How can a small helical protein grip a surface that is both greasy and charged? The site considered here, on an Arm DNA-binding domain-containing protein from Bacteroidota, combined hydrophobic side chains from a helix and neighboring strands with lysines, arginines and scattered acidic residues. A binder had to cover the nonpolar parts without leaving charged groups cut off from water and unpaired.

Target sequence: MLESSFGLTFFLKVPKKPKKMRFIYFRVTVDGIPKETSTKRKWDIERWNQETGRAIGTKEDARSINNFLESLSNKIANAKTDLISNDITVTTERVSSKNKP

Starting binder, 82 residues: MSLEEEIRKLIDDIRDFLSDVRNVLIKLSKGKKPSKEEIQDVKSLAEEVKYDFIWILAMVLGGGGKAKAAALIVEEAAEFLQ

This is the structural model for those sequences.
């Protein structure tokens, strides 16, 4: 009611040609409106749990990618906080000023 | 991305979705069982079509501030990946 909804999901992008190793993407939603991009990492669809958005298993490679995904999740949370902390009114003018270096 | 480029992306994803659905239906008509991977891909493409459409609606109907907020969050996080 008083809060905007915010969502984050990790998923494997469907490739143009069938393959097991697929790019991991993430999707951010703000009040249901989505934007997504590649993490530039690949993972095996047979070792992926889409309900958790994480790699399956406790082997070193699965632990490493899950640690990476957790770090990225924290970075995304910080990016959200930075947007709010800059006293940003959600308008076209304010959004475009965020893109300036 | 322009509205025209976003519409092209939606159309391309719809085409991919329908192609995968057709392949599954052809297998079923021949008494064959599609693989788990084929079923998962159909589901995933359906999700991409849904989100493509929602994005275009936001651009057209004035939800652009929230769309730009989502884009900025993604862009800043993606710079972390560099």
């Amino acid at each position: 009611m008083l809060e905007s909804s915010f969502g984050l999901t990790f998923f494997l992008k469907v490739p143009k040609k069938p393959k097991k190793m697929r790019f991991i993407y993430f999707r951010v939603t703000v009040d249901g409106i989505p934007k997504e991009t590649s993490t530039k990492r690949k993972w095996d669809i047979e070792r992926w749990n889409q309900e958790t958005g994480r790699a399956i298993g406790t082997k070193e490679d699965a632990r490493s990618i899950n640690n990476f995904l957790e770090s990225l999740s924290n970075k995304i949370a910080n990016a959200k906080t930075d947007l709010i902390s800059n006293d940003i009114t959600v308008t076209t003018e304010r959004v475009s000023s965020k893109n300036k270096p | 991305m322009s509205l025209e480029e976003e519409i092209r992306k939606l159309i391309d994803d719809i085409r991919d979705f329908l192609s995968d659905v057709r392949n599954v239906l052809i297998k079923l008509s021949k008494g064959k069982k599609p693989s788990k991977e084929e079923i998962q891909d159909v589901k995933s493409l359906a999700e991409e079509v849904k989100y493509d459409f929602i994005w275009i609606l936001a651009m057209v109907l004035g939800g652009g501030g929230k769309a730009k907020a989502a884009a900025l969050i993604v862009e800043e996080a993606a710079e972390f990946l560099q």

In the starting model, the binder's helix 3 lay along the hydrophobic stretch from target V30 to F68, while helix 2 met target K13, V14, R22 and I33. Every structure and binding effect described here was computed, and however plausible, none was measured. Each mutant was compared with its parent, the best design up to that point.

## Mutant 1: K66P

According to the prediction, the K66P mutant bound the target better than the parent. At the start of binder helix 3, lysine had packed against target V30, D31 and I33 and formed a salt bridge with D31. Proline gave up that bridge but still touched V30 and D31. Binder A67 now reached target I33 and binder A77 reached target F26, while binder W55 left target P34. Proline is often comfortable in a helix's first turn, and its rigidity may have helped seat this one. K66P was carried forward.

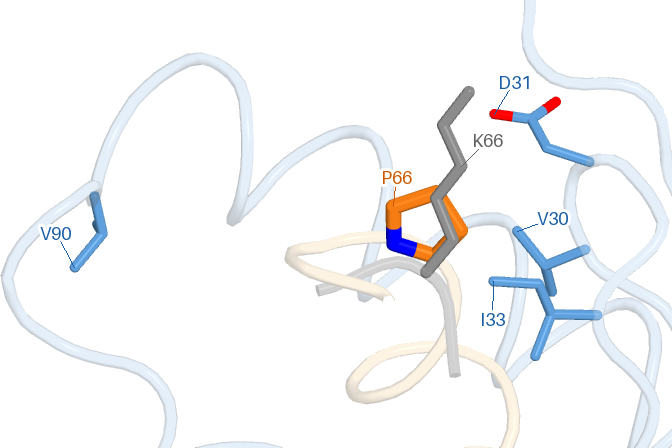
K66P near target V30, D31 and I33, with the old side chain gray, the new one orange and target residues blue. Only one of the repeated predictions is pictured each time, with dashes for its possible hydrogen bonds; only those that persist from model to model count as bonds in the text.

## Mutant 2: D41W, V74Q, F80T, L81V

With D41W, V74Q, F80T and L81V, the binder likely ranked far below the parent. No reliable bound structure emerged, so only the old contacts offered clues. Binder D41 had paired with target R22, V74 had nestled against target F26 and V28, and F80 and L81 had covered target L72. Losing a charge pair and much nonpolar surface was plausibly costly, but no single mutation could be blamed.

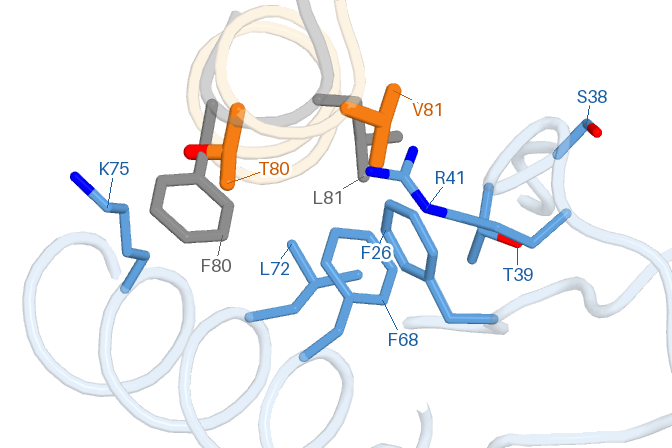
L81V and F80T with target T39, F68, L72 and K75.

## Mutant 3: Y51N

Once Y51N was in the sequence, predicted affinity was essentially unchanged. Asparagine, in binder helix 2, touched target R27 and P34 just as tyrosine had, suggesting that the aromatic ring was dispensable. The parent was retained.

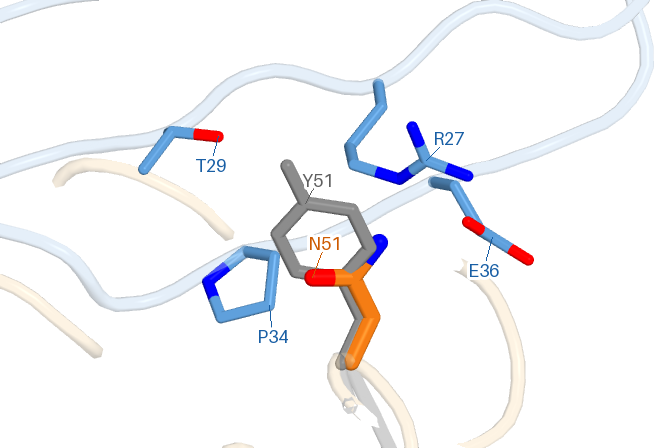
Y51N beside target R27 and P34.

## Mutant 4: L72F

The L72F mutant was predicted to bind no differently from the parent. Both side chains reached from binder helix 3 to target L83. The larger ring found no new partner and was not adopted.

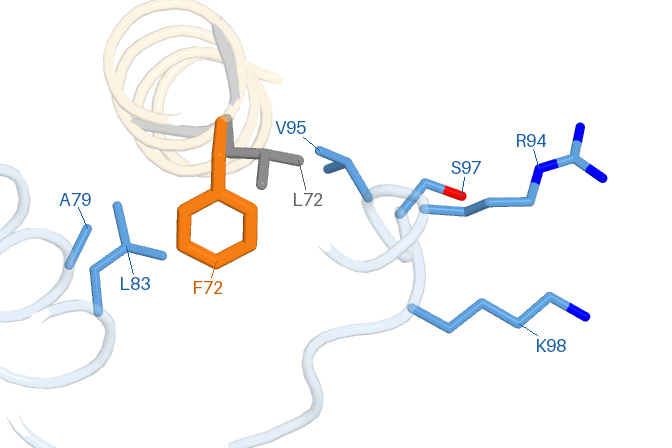
L72F near target A79 and L83.

## Mutant 5: L81T

With L81T, the design likely ranked above the parent as a binder. Near the end of binder helix 3, threonine preserved leucine's contacts with target T39, F68 and L72, and a backbone hydrogen bond to target R41 appeared. Binder F80 also came to rest on target F68. The smaller residue may have let the helix end settle closer, where polar and nonpolar surfaces met. L81T joined K66P in the parent.

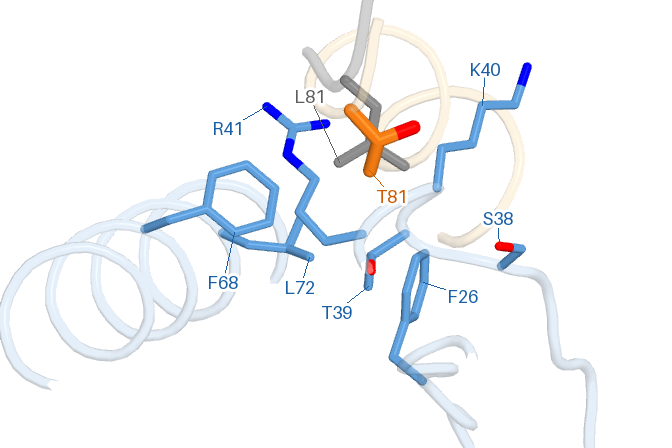
L81T among target T39, R41, F68 and L72.

## Mutant 6: L45A

After L45A, computed affinity was lower. Leucine in binder helix 2 had packed against target V14, which alanine only grazed, and binder E37 lost touch with target I45. A methyl group was apparently too short to cover the valine, so leucine stayed.

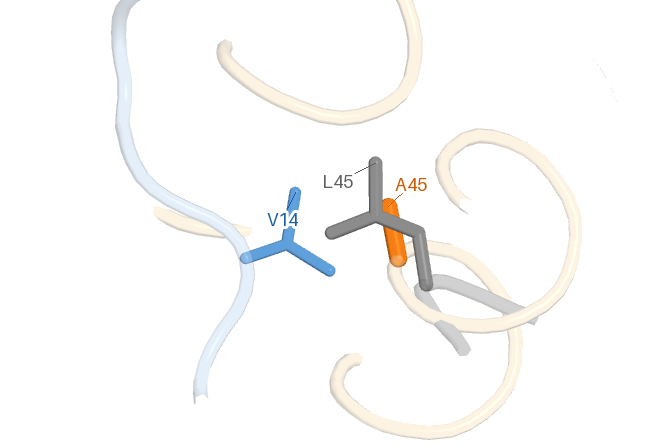
L45A opposite target V14.

## Mutant 7: D41P, G64A, I73F, E76Q

According to the prediction, combining D41P, G64A, I73F and E76Q made binding far worse. The complex could not be modelled with confidence. In the parent, binder I73 had fitted among target V28, A79, K80 and L83, binder D41 and E76 had paired with target R22 and K75, and the binder's loop residue G64 had no lasting contact. Proline could have disrupted helix 2, or phenylalanine could have crowded the interface, but these effects were not separated.

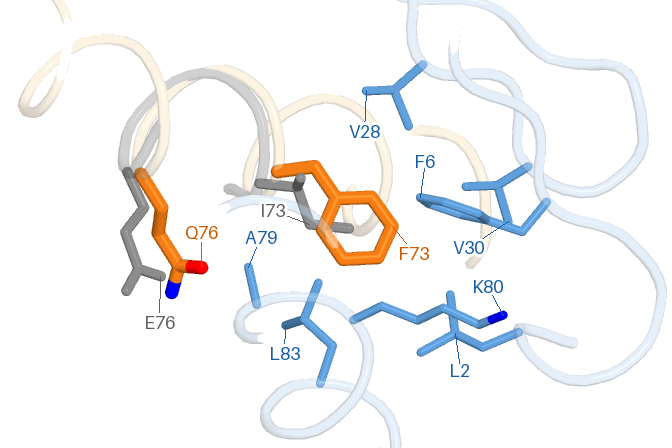
I73F and E76Q with target V28, A79, K80 and L83.

## Mutant 8: E37Q

With E37Q, the binder likely ranked above the parent. Glutamate in binder helix 2 had formed a salt bridge with target R22 and touched target I45, but also lay near the like charge of target E46. Neutral glutamine merely brushed R22 and I45. Elsewhere, binder D13 gained a salt bridge with target K13, and binder E48 packed on target F11. Relieving the repulsion may have outweighed the lost bridge, a reminder to examine all of a charge's neighbors. E37Q was kept.

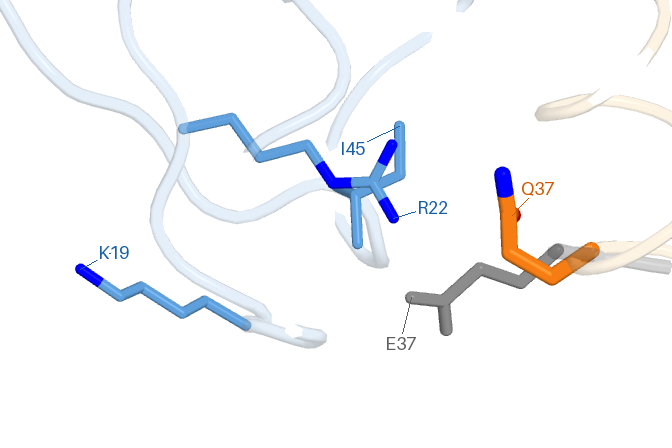
E37Q near target R22 and I45.

## Mutant 9: L72S

Once L72S was introduced, expected affinity stayed about the same. Serine scarcely reached target L83, which leucine had packed against. Since neither enlarging nor shrinking binder residue 72 mattered, this contact was probably peripheral. The parent stood.

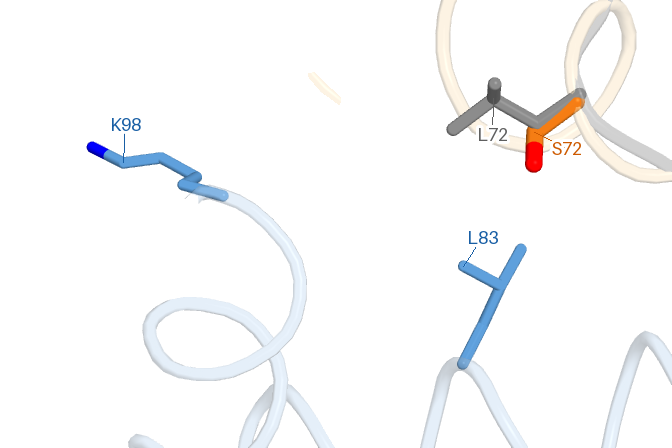
L72S near target L83 and K98.

## Mutant 10: E48W

The E48W mutant was predicted to bind far worse than the parent. From binder helix 2, glutamate had touched target F11 and bridged to target K13 and R27, despite lying near target E36. Tryptophan packed against target F11, K13, Y25 and E36 but could form no salt bridge. Broader packing evidently did not replace charge pairing in this basic patch, and glutamate stayed.

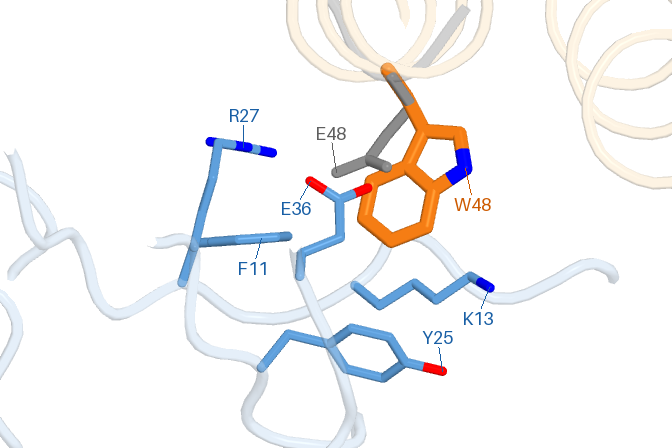
E48W among target F11, K13, Y25, R27 and E36.

## Mutant 11: E76R

With E76R, the design likely ranked alongside the parent. Glutamate in binder helix 3 had paired with target K75 while sitting near target D82. Arginine paired with D82 instead and touched target A79. Trading one partner for another seemed to bring no net benefit, so the parent was unchanged.

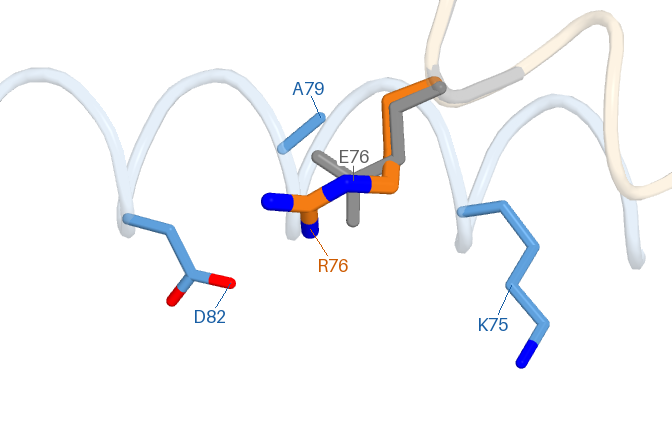
E76R with target K75, A79 and D82.

## Mutant 12: D41E, A58L, A70I, V74F

With D41E, A58L, A70I and V74F in place, predicted affinity was far lower, and no dependable pose was found. Binder D41 had paired with target R22, while binder A58, A70 and V74 had rested on target I33, V30 and the surface around F26, respectively. All the replacements were larger and may together have held the helices off the target, though their individual effects remained unknown.

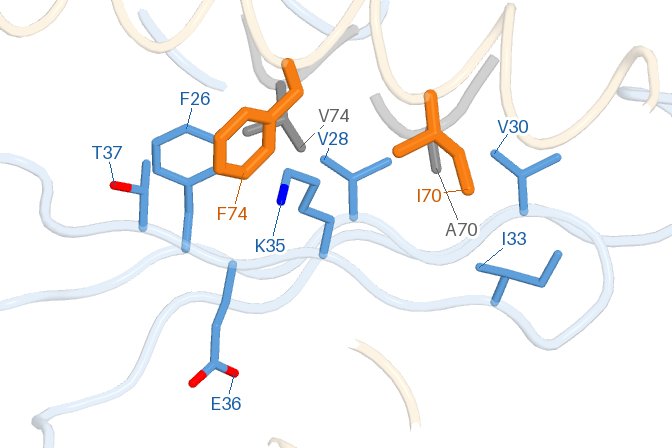
V74F and A70I with target F26, V28, V30, K35 and T37.

## Mutant 13: K9S, L45E, L72M, T81Y

According to the prediction, the mutant carrying K9S, L45E, L72M and T81Y bound far worse than the parent. Its placement was too uncertain to read. The mutations removed binder K9's salt bridge with target E36, put a charge where leucine had covered target V14, and added a bulky ring where threonine had fitted against target F68. Binder position 72 had tolerated earlier changes, making methionine a less likely culprit.

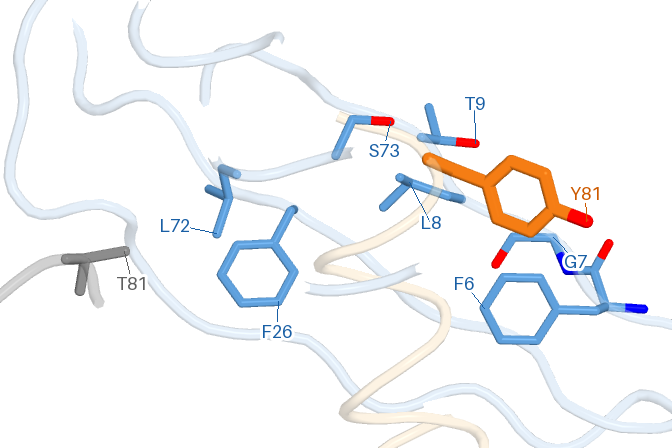
T81Y, with the mutant laid onto the parent's pose, shown with target F6, L8, F26 and L72.

## Mutant 14: E6D, D16N, W55F, A69S

With E6D, D16N, W55F and A69S, the binder likely ranked above the parent. In binder helix 1, D6 preserved the salt bridge with target K35, whereas N16 gave up the one with target K16. Binder F55 stayed on target K35 but lost tryptophan's contact with target I33, and binder S69 touched target V30 as alanine had. Binder I54 and P66 now packed on target I33 as binder A67 drew away, and binder D13 came near the like charge of target E36. Repacking around I33 might have helped, but the contacts did not clearly explain the gain. All four mutations were carried forward, none with individual credit.

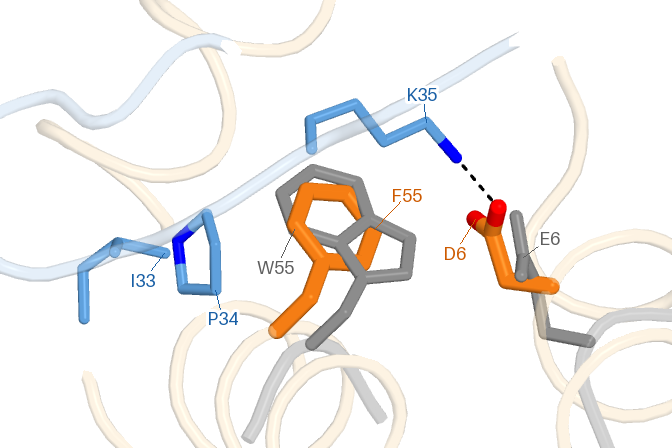
W55F and E6D with target I33, P34 and K35.

## Mutant 15: F55Y

Once F55Y was in the sequence, modelled affinity was about the same. Either ring in binder helix 2 lay against target K35, and the added hydroxyl found no evident partner. Phenylalanine remained.

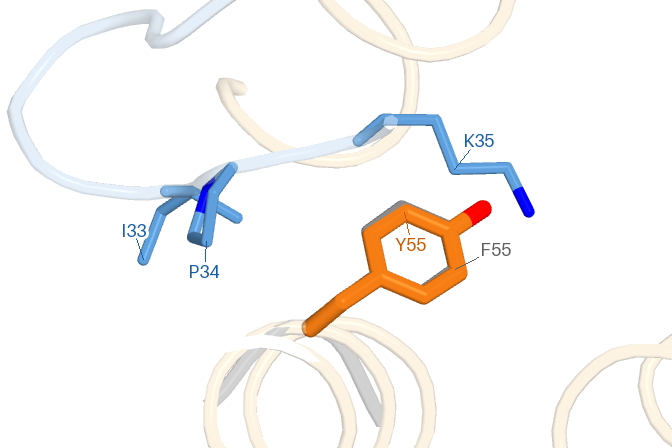
F55Y beside target I33, P34 and K35.

## Mutant 16: D6G, D20E, A67S, E76V

The mutant with D6G, D20E, A67S and E76V was predicted to bind far worse than the parent. The binder shifted on the target. Glycine lost the salt bridge with target K35, binder positions 20 and 67 lost their faint contacts with target V14 and I33, and valine only grazed target A79, on which glutamate had packed. Binder K9 no longer packed on target E36, and binder D13 lost its bridge to target K13. Helix 1 seemed to have loosened, though no one mutation could be held responsible.

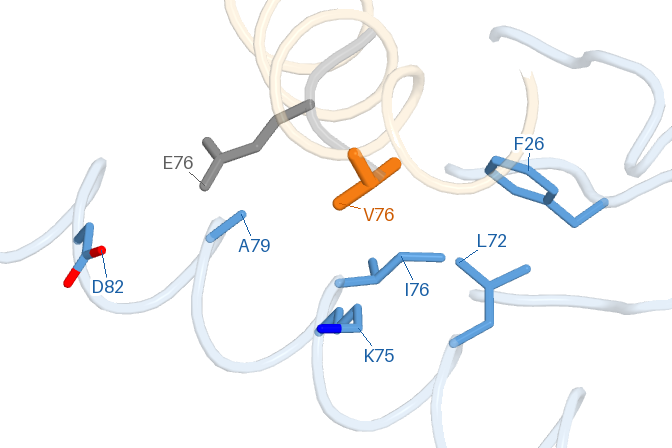
E76V near target K75, I76, A79 and D82.

## The final design

Mutant 14 was the best overall, with predicted binding far better than the starting design's and a confidently modelled interface. It carried E6D, D16N, E37Q, W55F, K66P, A69S and L81T.

Final sequence: MSLEEDIRKLIDDIRNFLSDVRNVLIKLSKGKKPSKQEIQDVKSLAEEVKYDFIFILAMVLGGGGPAKSAALIVEEAAEFTQ

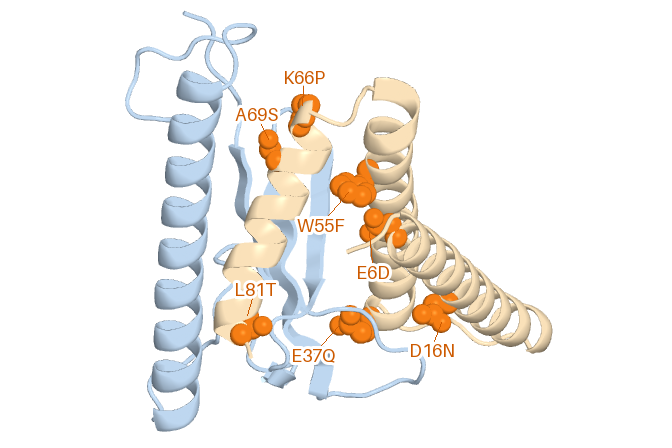
The final complex, with the target pale blue, the binder pale orange and side chains that differ from the start as orange spheres.

The predictions favored a binder whose helix 3 lay snugly across the target's hydrophobic surface, with proline at 66 and threonine at 81. Between them, binder A70, I73, V74, A77 and F80 covered target V30, V28, F26, I76 and F68. These residues were never varied singly, but every combination that enlarged them or made them polar fared badly.

On binder helix 2, the predictions favored an acidic residue at 48 facing target K13 and R27, a leucine-sized hydrophobe at 45 over target V14, and neutral glutamine at 37 near target E46. Binder D41 and D6 paired with target R22 and K35, although their individual worth was not established. Binder positions 51, 55, 72 and 76 tolerated the single substitutions tried. The changes to avoid, as far as the predictions showed, were trading the charge at 48 for aromatic bulk, trimming residue 45, and enlarging several closely packed side chains at once.